# Reviewing a helical minibinder against ribosomal protein bS16

A loop leucine, next to a proline, offers a hydrophobic foothold on an otherwise highly charged face of bacterial bS16, a protein of the small ribosomal subunit. The structures here are modeled, and every binding effect is a prediction rather than a measurement.

Target sequence: MAVKIRLQRYGSKKRPFYRLVAADSRNKRDGRYLEIIGTYNPLTEPATVKIDEDKAQRWLAEGAQVTDTVKNLFKNAGITKKVN

Starting binder, 76 residues: SPEEELEELLEGLSDEEILELTDTIIRYYRRAMRIARRLGSEDLLYIIADIFVTAKMIRDDVRDRLRRRRRRAAQQ

The predicted pose of the binder on its target:
Amino acid sequence: MAVKIRLQRYGSKKRPFYRLVAADSRNKRDGRYLEIIGTYNPLTEPATVKIDEDKAQRWLAEGAQVTDTVKNLFKNAGITKKVN
Amino acid sequence: SPEEELEELLEGLSDEEILELTDTIIRYYRRAMRIARRLGSEDLLYIIADIFVTAKMIRDDVRDRLRRRRRRAAQQ
Repeated sequence: MAVKIRLQRYGSKKRPFYRLVAADSRNKRDGRYLEIIGTYNPLTEPATVKIDEDKAQRWLAEGAQVTDTVKNLFKNAGITKKVN
Repeated sequence: SPEEELEELLEGLSDEEILELTDTIIRYYRRAMRIARRLGSEDLLYIIADIFVTAKMIRDDVRDRLRRRRRRAAQQ
């Protein structure tokens, strides 16, 4: 199973929310996920990003792929793959 | 899902055209948000943010698809 860390849209049609999820890369973007890793709010200035670093590091250590958008969010949050 | 419906509407575009469209949307995000904030419309702010994040997610998927295609071609 190839795992990808990606953004997922949720909430109502007019009030969407965004979260970072670890998911099977074959699943649809808004489908099933394995674990919620964090949240993203683009409406604040600057944008608010909350990441559970322990969860992020566990998935990175297991070889999870990271989408370009999430990669940038991790970089801005100071999260890089660690040797655990 | 709304993202799947959007991708169906984009079906006539190549991956390269989709990248150009999404890059353009993302490039103008700050300007669009500035205008929406000046108007004081919270509903418009939500709409613009949703378009922006959706464009990023679509761009990610297309970039990943193109990378997979290139890797398969290089392994022949």

The binder's third helix supplies most of the contacts. Each variant is made from the incumbent, the best design so far, and mutations are always in the binder.

## The Asp68 patch and charged rim of the target

The first variant has alanine in place of Glu42, glutamate in place of Asp60 and leucine in place of Arg63. Originally, Glu42 grazes target Arg15, Asp60 hydrogen-bonds to target Thr67 and Thr69, and Arg63 pairs with target Asp68. The predicted loss is large, and no reliable pose emerges. Glutamate may be too long for the threonine site, though the missing salt bridge could also matter.

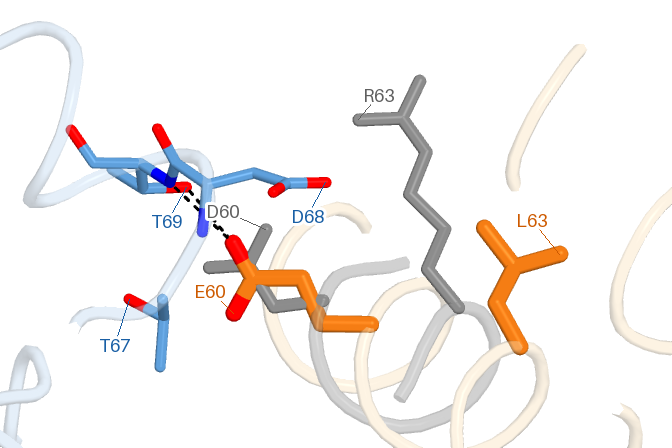
Glutamate in place of Asp60 and leucine in place of Arg63 near target Thr67, Asp68 and Thr69, with old side chains gray, new ones orange and target residues blue. The close-ups each come from a single predicted structure, whose polar contacts are dashed; a bond that most other predictions lack is treated as absent in the text.

Next come arginine in place of Glu3, tryptophan in place of Glu4 and lysine in place of Asp60. The old residues meet target Arg29, Lys28 and the threonines, respectively. The calculation strongly disfavors this variant and cannot place it with confidence. Both variants so far remove Asp60, suggesting that its short carboxylate matters, although neither isolates it.

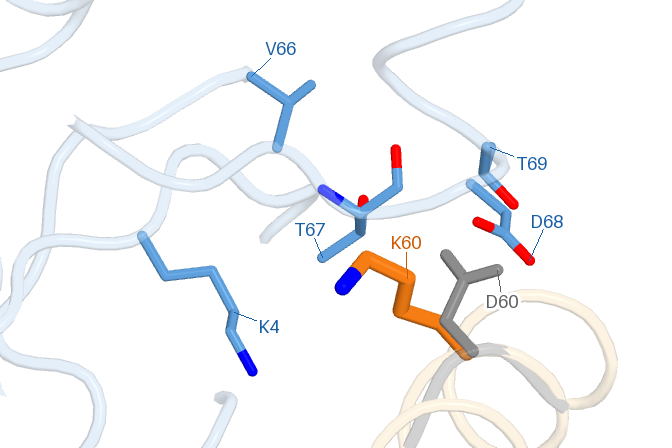
Lysine in place of Asp60, overlaid on the earlier pose, near target Lys4, Thr67, Asp68 and Thr69.

Lysine in place of Glu4 and glutamine in place of Asp43 alter the salt-bridge partners of target Lys28 and Arg15. Predicted binding is essentially unchanged, so the incumbent stays. Neither new residue holds a contact, while binder Tyr46 gains one with target Pro16. These bridges seem dispensable, perhaps because water competes for them.

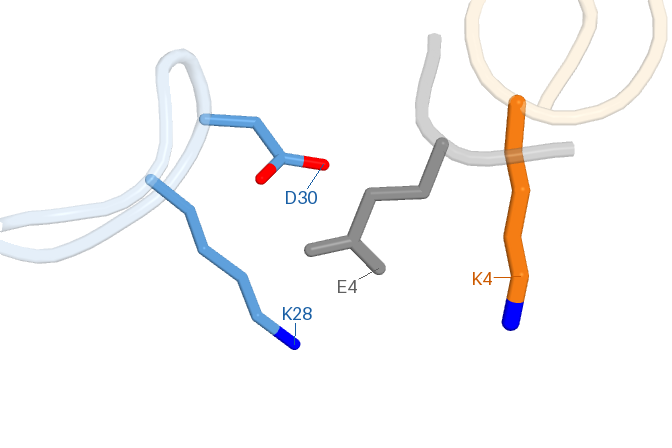
Lysine in place of Glu4, near target Lys28 and Asp30.

## The target's loops at Leu43, Arg15 and Arg29

Valine in place of Tyr29 comes with serine in place of Arg68. The tyrosine hydrogen-bonds to the backbone of target Pro42, and the arginine lies near target Lys4. The result is a predicted gain, and this becomes the incumbent. Neither new residue keeps a contact, but binder Arg37 shifts from the backbone of target Leu43 to those of Pro42 and Thr44, and rests against Glu45. That rearrangement or reduced repulsion from target Lys4 could be responsible.

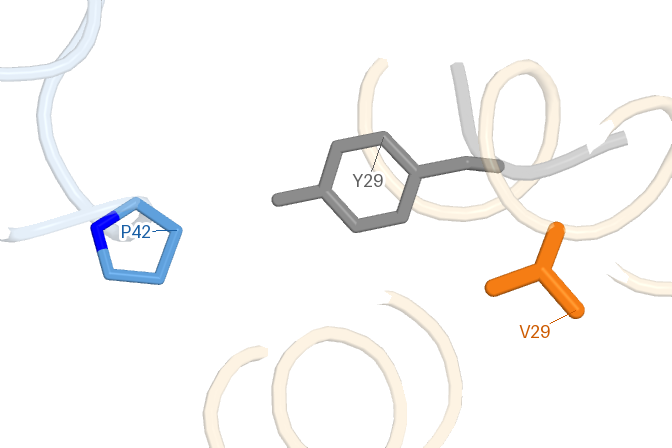
Valine in place of Tyr29, near target Pro42.

The next variant puts valine in place of Met33, which touches target Pro42, and aspartate in place of Tyr46, which lies against target Arg15 and Leu43 and hydrogen-bonds to the former. It is predicted to bind far more weakly. Asp46 pairs with target Arg15, Val33 makes no lasting contact, and binder Arg37 reverts to its earlier arrangement. A salt bridge probably cannot repay the lost hydrophobic packing.

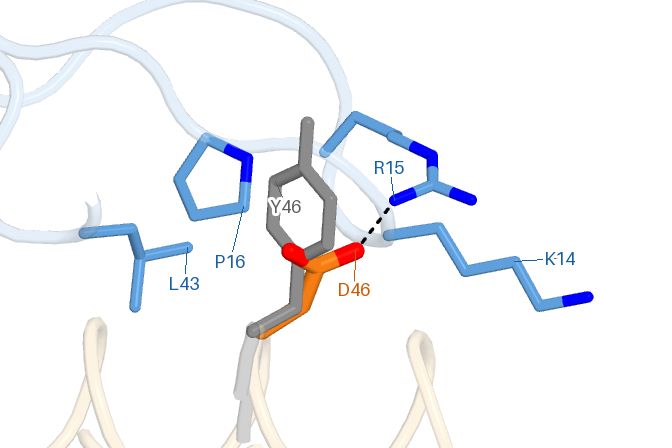
Aspartate in place of Tyr46, among target Lys14, Arg15, Pro16 and Leu43.

Arginine in place of Glu3 now accompanies glutamine in place of Asp61. Glu3 touches target Arg9 near Asp30, and Asp61 pairs with target Arg29. By the model, binding is much less likely. Gln61 keeps a hydrogen bond to target Arg29, while Arg3 approaches both target arginines. Making the binder more positive beside this basic patch is the likely cost.

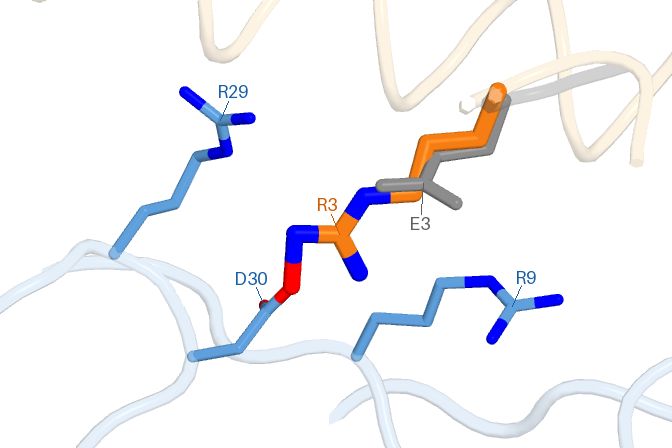
Arginine in place of Glu3, near target Arg9, Arg29 and Asp30.

Glutamate in place of Tyr46 and phenylalanine in place of Arg67 change the ring against target Arg15 and Leu43 and a salt-bridge partner of target Asp68. A large predicted loss follows. Glu46 pairs with target Arg15 and still reaches Leu43, but Phe67 finds no partner and binder Asp60 loses its packing against target Thr69. Again an acid seems a poor substitute for the ring, though either mutation could contribute.

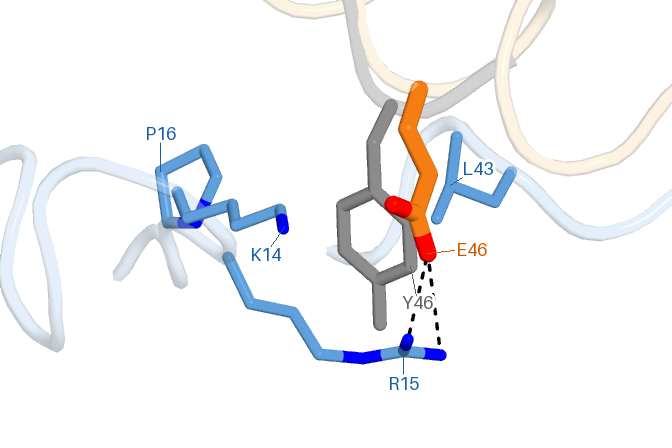
Glutamate in place of Tyr46, among target Lys14, Arg15, Pro16 and Leu43.

Alanine in place of Glu5, which has no stable contact, joins valine in place of Ile58, which brushes target Arg29. The calculation is indifferent, and neither is kept. Contacts stay as they were, consistent with peripheral positions.

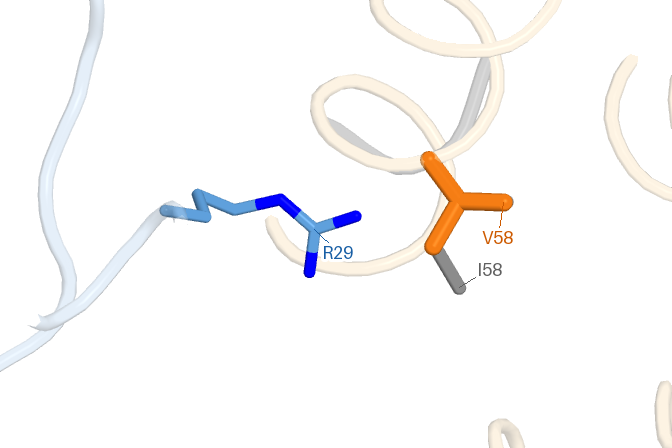
Valine in place of Ile58, near target Arg29.

## The target's strands and adjoining loops

Isoleucine in place of Leu45, valine in place of Met57 and lysine in place of Asp64 come together. Leu45 touches target Leu43, Met57 lies across target Leu7 and Arg29, and Asp64 pairs with target Lys4. The variant is heavily disfavored by the calculation, with no dependable pose to inspect. Charge reversal, valine's short reach and the lower helix propensity of beta-branched residues are all plausible causes.

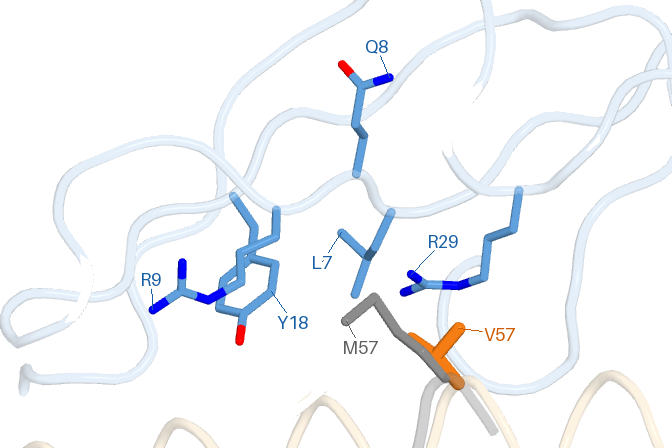
Valine in place of Met57, near target Leu7, Tyr18 and Arg29.

Another variant has alanine in place of Ile48, serine in place of Asp50 and leucine in place of Lys56. Ile48 has no lasting contact, Asp50 pairs with target Arg9 and touches Pro16, and Lys56 skims target Thr69. It is predicted to bind more tightly and becomes the incumbent. Ser50 hydrogen-bonds to target Arg9, binder Tyr46 and Ala49 reach target Pro16, and binder Asp43 pairs with target Lys14. The smaller serine may let the helix settle closer, but the other mutations, despite adding no contacts themselves, may share the credit.

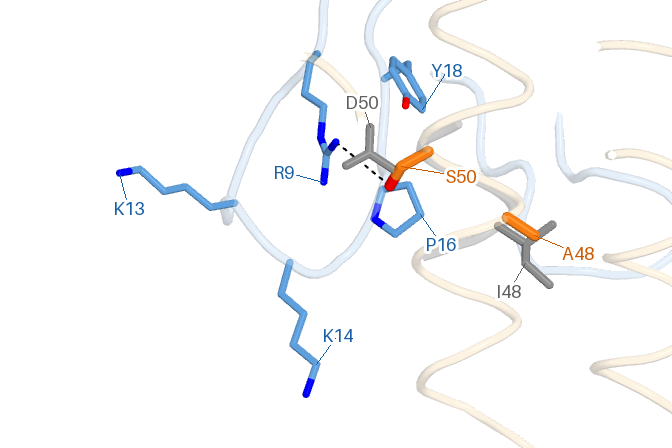
Serine in place of Asp50 and alanine in place of Ile48, with target Arg9, Lys14, Pro16 and Tyr18.

Methionine in place of Arg37 is paired with phenylalanine in place of Tyr46. Arg37 now hydrogen-bonds to the target backbone from Pro42 to Thr44 and pairs with Glu45, while Tyr46 touches target Lys14, Arg15, Pro16 and Leu43. The outcome is a predicted loss. Met37 lies along the loop without those polar bonds, Phe46 retains only target Arg15 and Leu43, and binder Ser50 releases target Arg9. Hydrophobic contact alone apparently falls short at one or both positions.

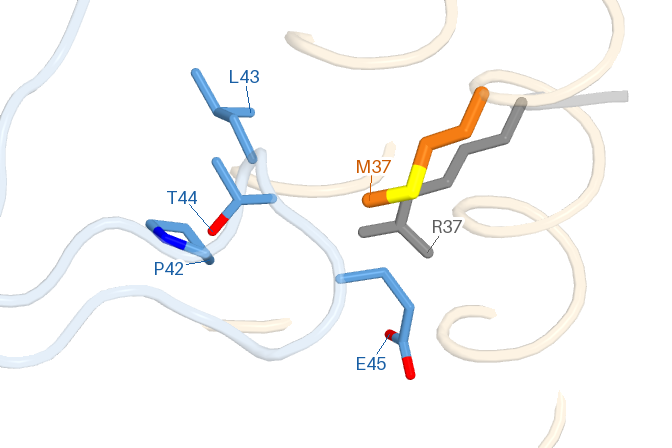
Methionine in place of Arg37, beside target Pro42, Leu43, Thr44 and Glu45.

Next are phenylalanine in place of Leu10, alanine in place of Leu21 and tyrosine in place of Phe52. Only Phe52 reaches the target, lightly, at Tyr40. Predicted binding holds level, and the incumbent remains. Tyr52 is just as marginal, which may explain why, and binder Ala49 leaves target Pro16 at no evident cost.

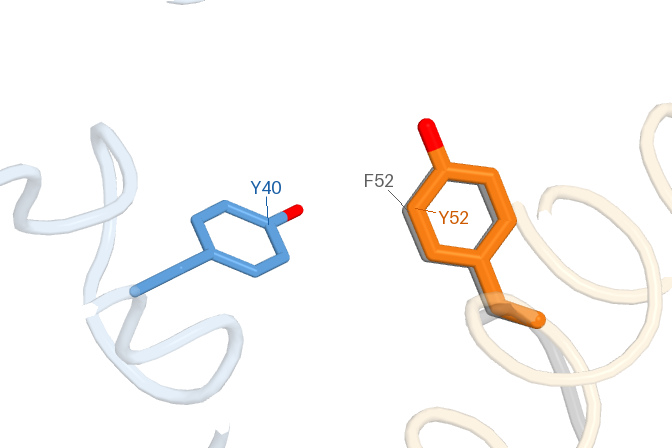
Tyrosine in place of Phe52, near target Tyr40.

Glycine in place of Ala32 and alanine in place of Val62 change residues with no persistent target contact. The calculation shows no clear preference, and neither is carried forward. The replacements also stay off the target, and the helices seem to tolerate them.

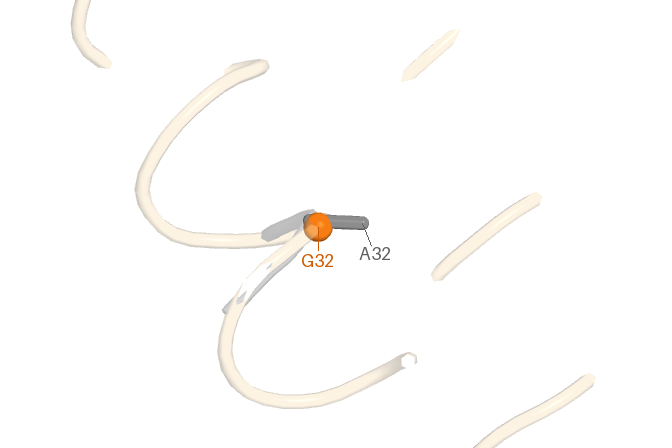
Glycine in place of Ala32, with no target residue near enough to draw.

## From target Pro42 across to Arg29

Arginine in place of Met33 and tyrosine in place of Ile58 enlarge residues that just reach target Pro42 and Arg29, respectively. The model makes binding far less likely. Arg33 hydrogen-bonds to the proline's backbone and Tyr58 leans on the arginine, but binder Glu7 loses its bridge to target Arg29, and binder Tyr46 leaves target Arg15 and Leu43. The added bulk may displace more valuable contacts.

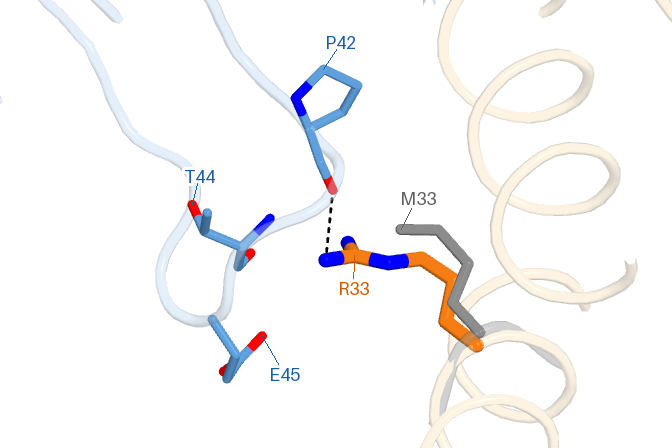
Arginine in place of Met33, near target Pro42, Thr44 and Glu45.

Glutamine in place of Met33 comes with glutamate in place of both Met57 and Asp61. Met33 grazes target Pro42, Met57 covers target Leu7 and Arg29, and Asp61 pairs with that arginine. Binding is predicted to be weaker. Gln33 and Glu61 preserve the old contacts, but Glu57 loses target Leu7, and binder Ala49 and Val53 slip from target Pro16 and Tyr40. A carboxylate probably suits the leucine poorly.

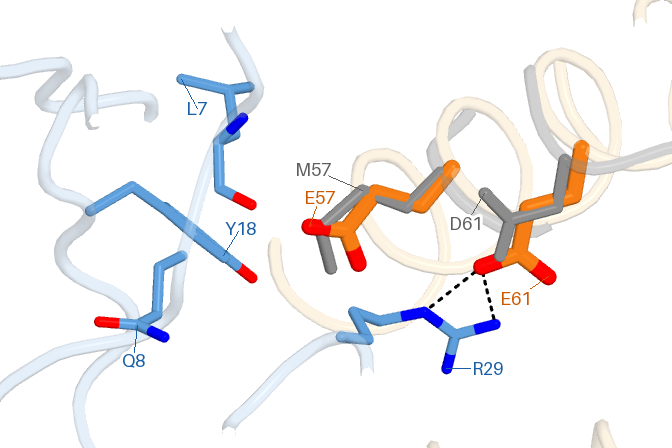
Glutamate in place of Met57 and Asp61, near target Leu7, Tyr18 and Arg29.

Proline in place of Arg37 and alanine in place of Val53 accompany glutamate in place of Asp61. Arg37 grips the target's Pro42 loop, Val53 sits among target Tyr18, Tyr40 and Pro42, and Asp61 meets target Arg29. The predicted loss is large. Glu61 keeps the salt bridge, but Pro37 loses the loop and Ala53 reaches only target Tyr18. Proline cannot donate hydrogen bonds and may distort the helix, while alanine probably underfills the site.

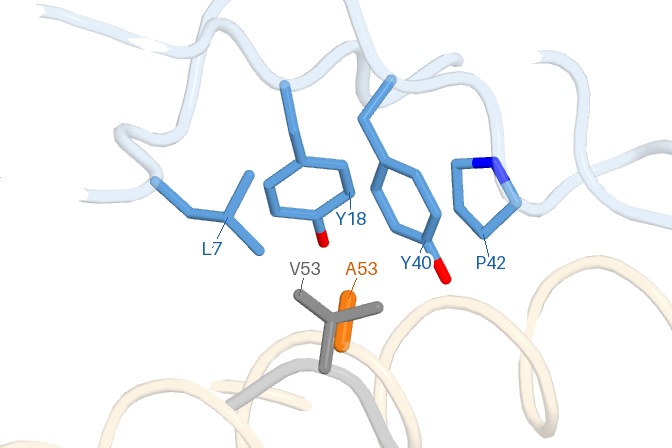
Alanine in place of Val53, among target Leu7, Tyr18, Tyr40 and Pro42.

## The whole interface

The best design carries Val29, Ala48, Ser50, Leu56 and Ser68, and is predicted to bind far more tightly than the starting binder.

Final sequence: SPEEELEELLEGLSDEEILELTDTIIRYVRRAMRIARRLGSEDLLYIAASIFVTALMIRDDVRDRLRSRRRRAAQQ

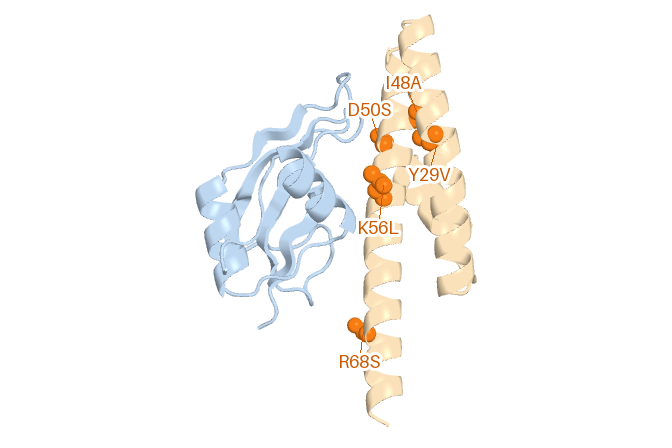
The final complex, with the target pale blue, the binder pale orange and side chains that differ from the start as orange spheres.

Since every variant combines mutations, preferences at single positions remain inferences. The predictions favor a hydrophobic stripe on the binder's third helix: Tyr46 between the target's Arg15 and Leu43 loops, Val53 against target Tyr18, Tyr40 and Pro42, and Met57 reaching target Leu7. Small residues at binder positions 49 and 50 appear to suit the approach to target Pro16.

Around that stripe, they favor binder Arg37 bonding to the backbone of the target's Pro42 loop, and binder Asp60 engaging target Thr67 and Thr69. Acids at binder positions 3, 7, 61 and 64 complement target Arg9, Arg29 and Lys4, while arginines at 63 and 67 face target Asp68. The predictions argue against positive charges beside those basic residues, acids or smaller side chains in the stripe, and added bulk at its edges that displaces existing contacts.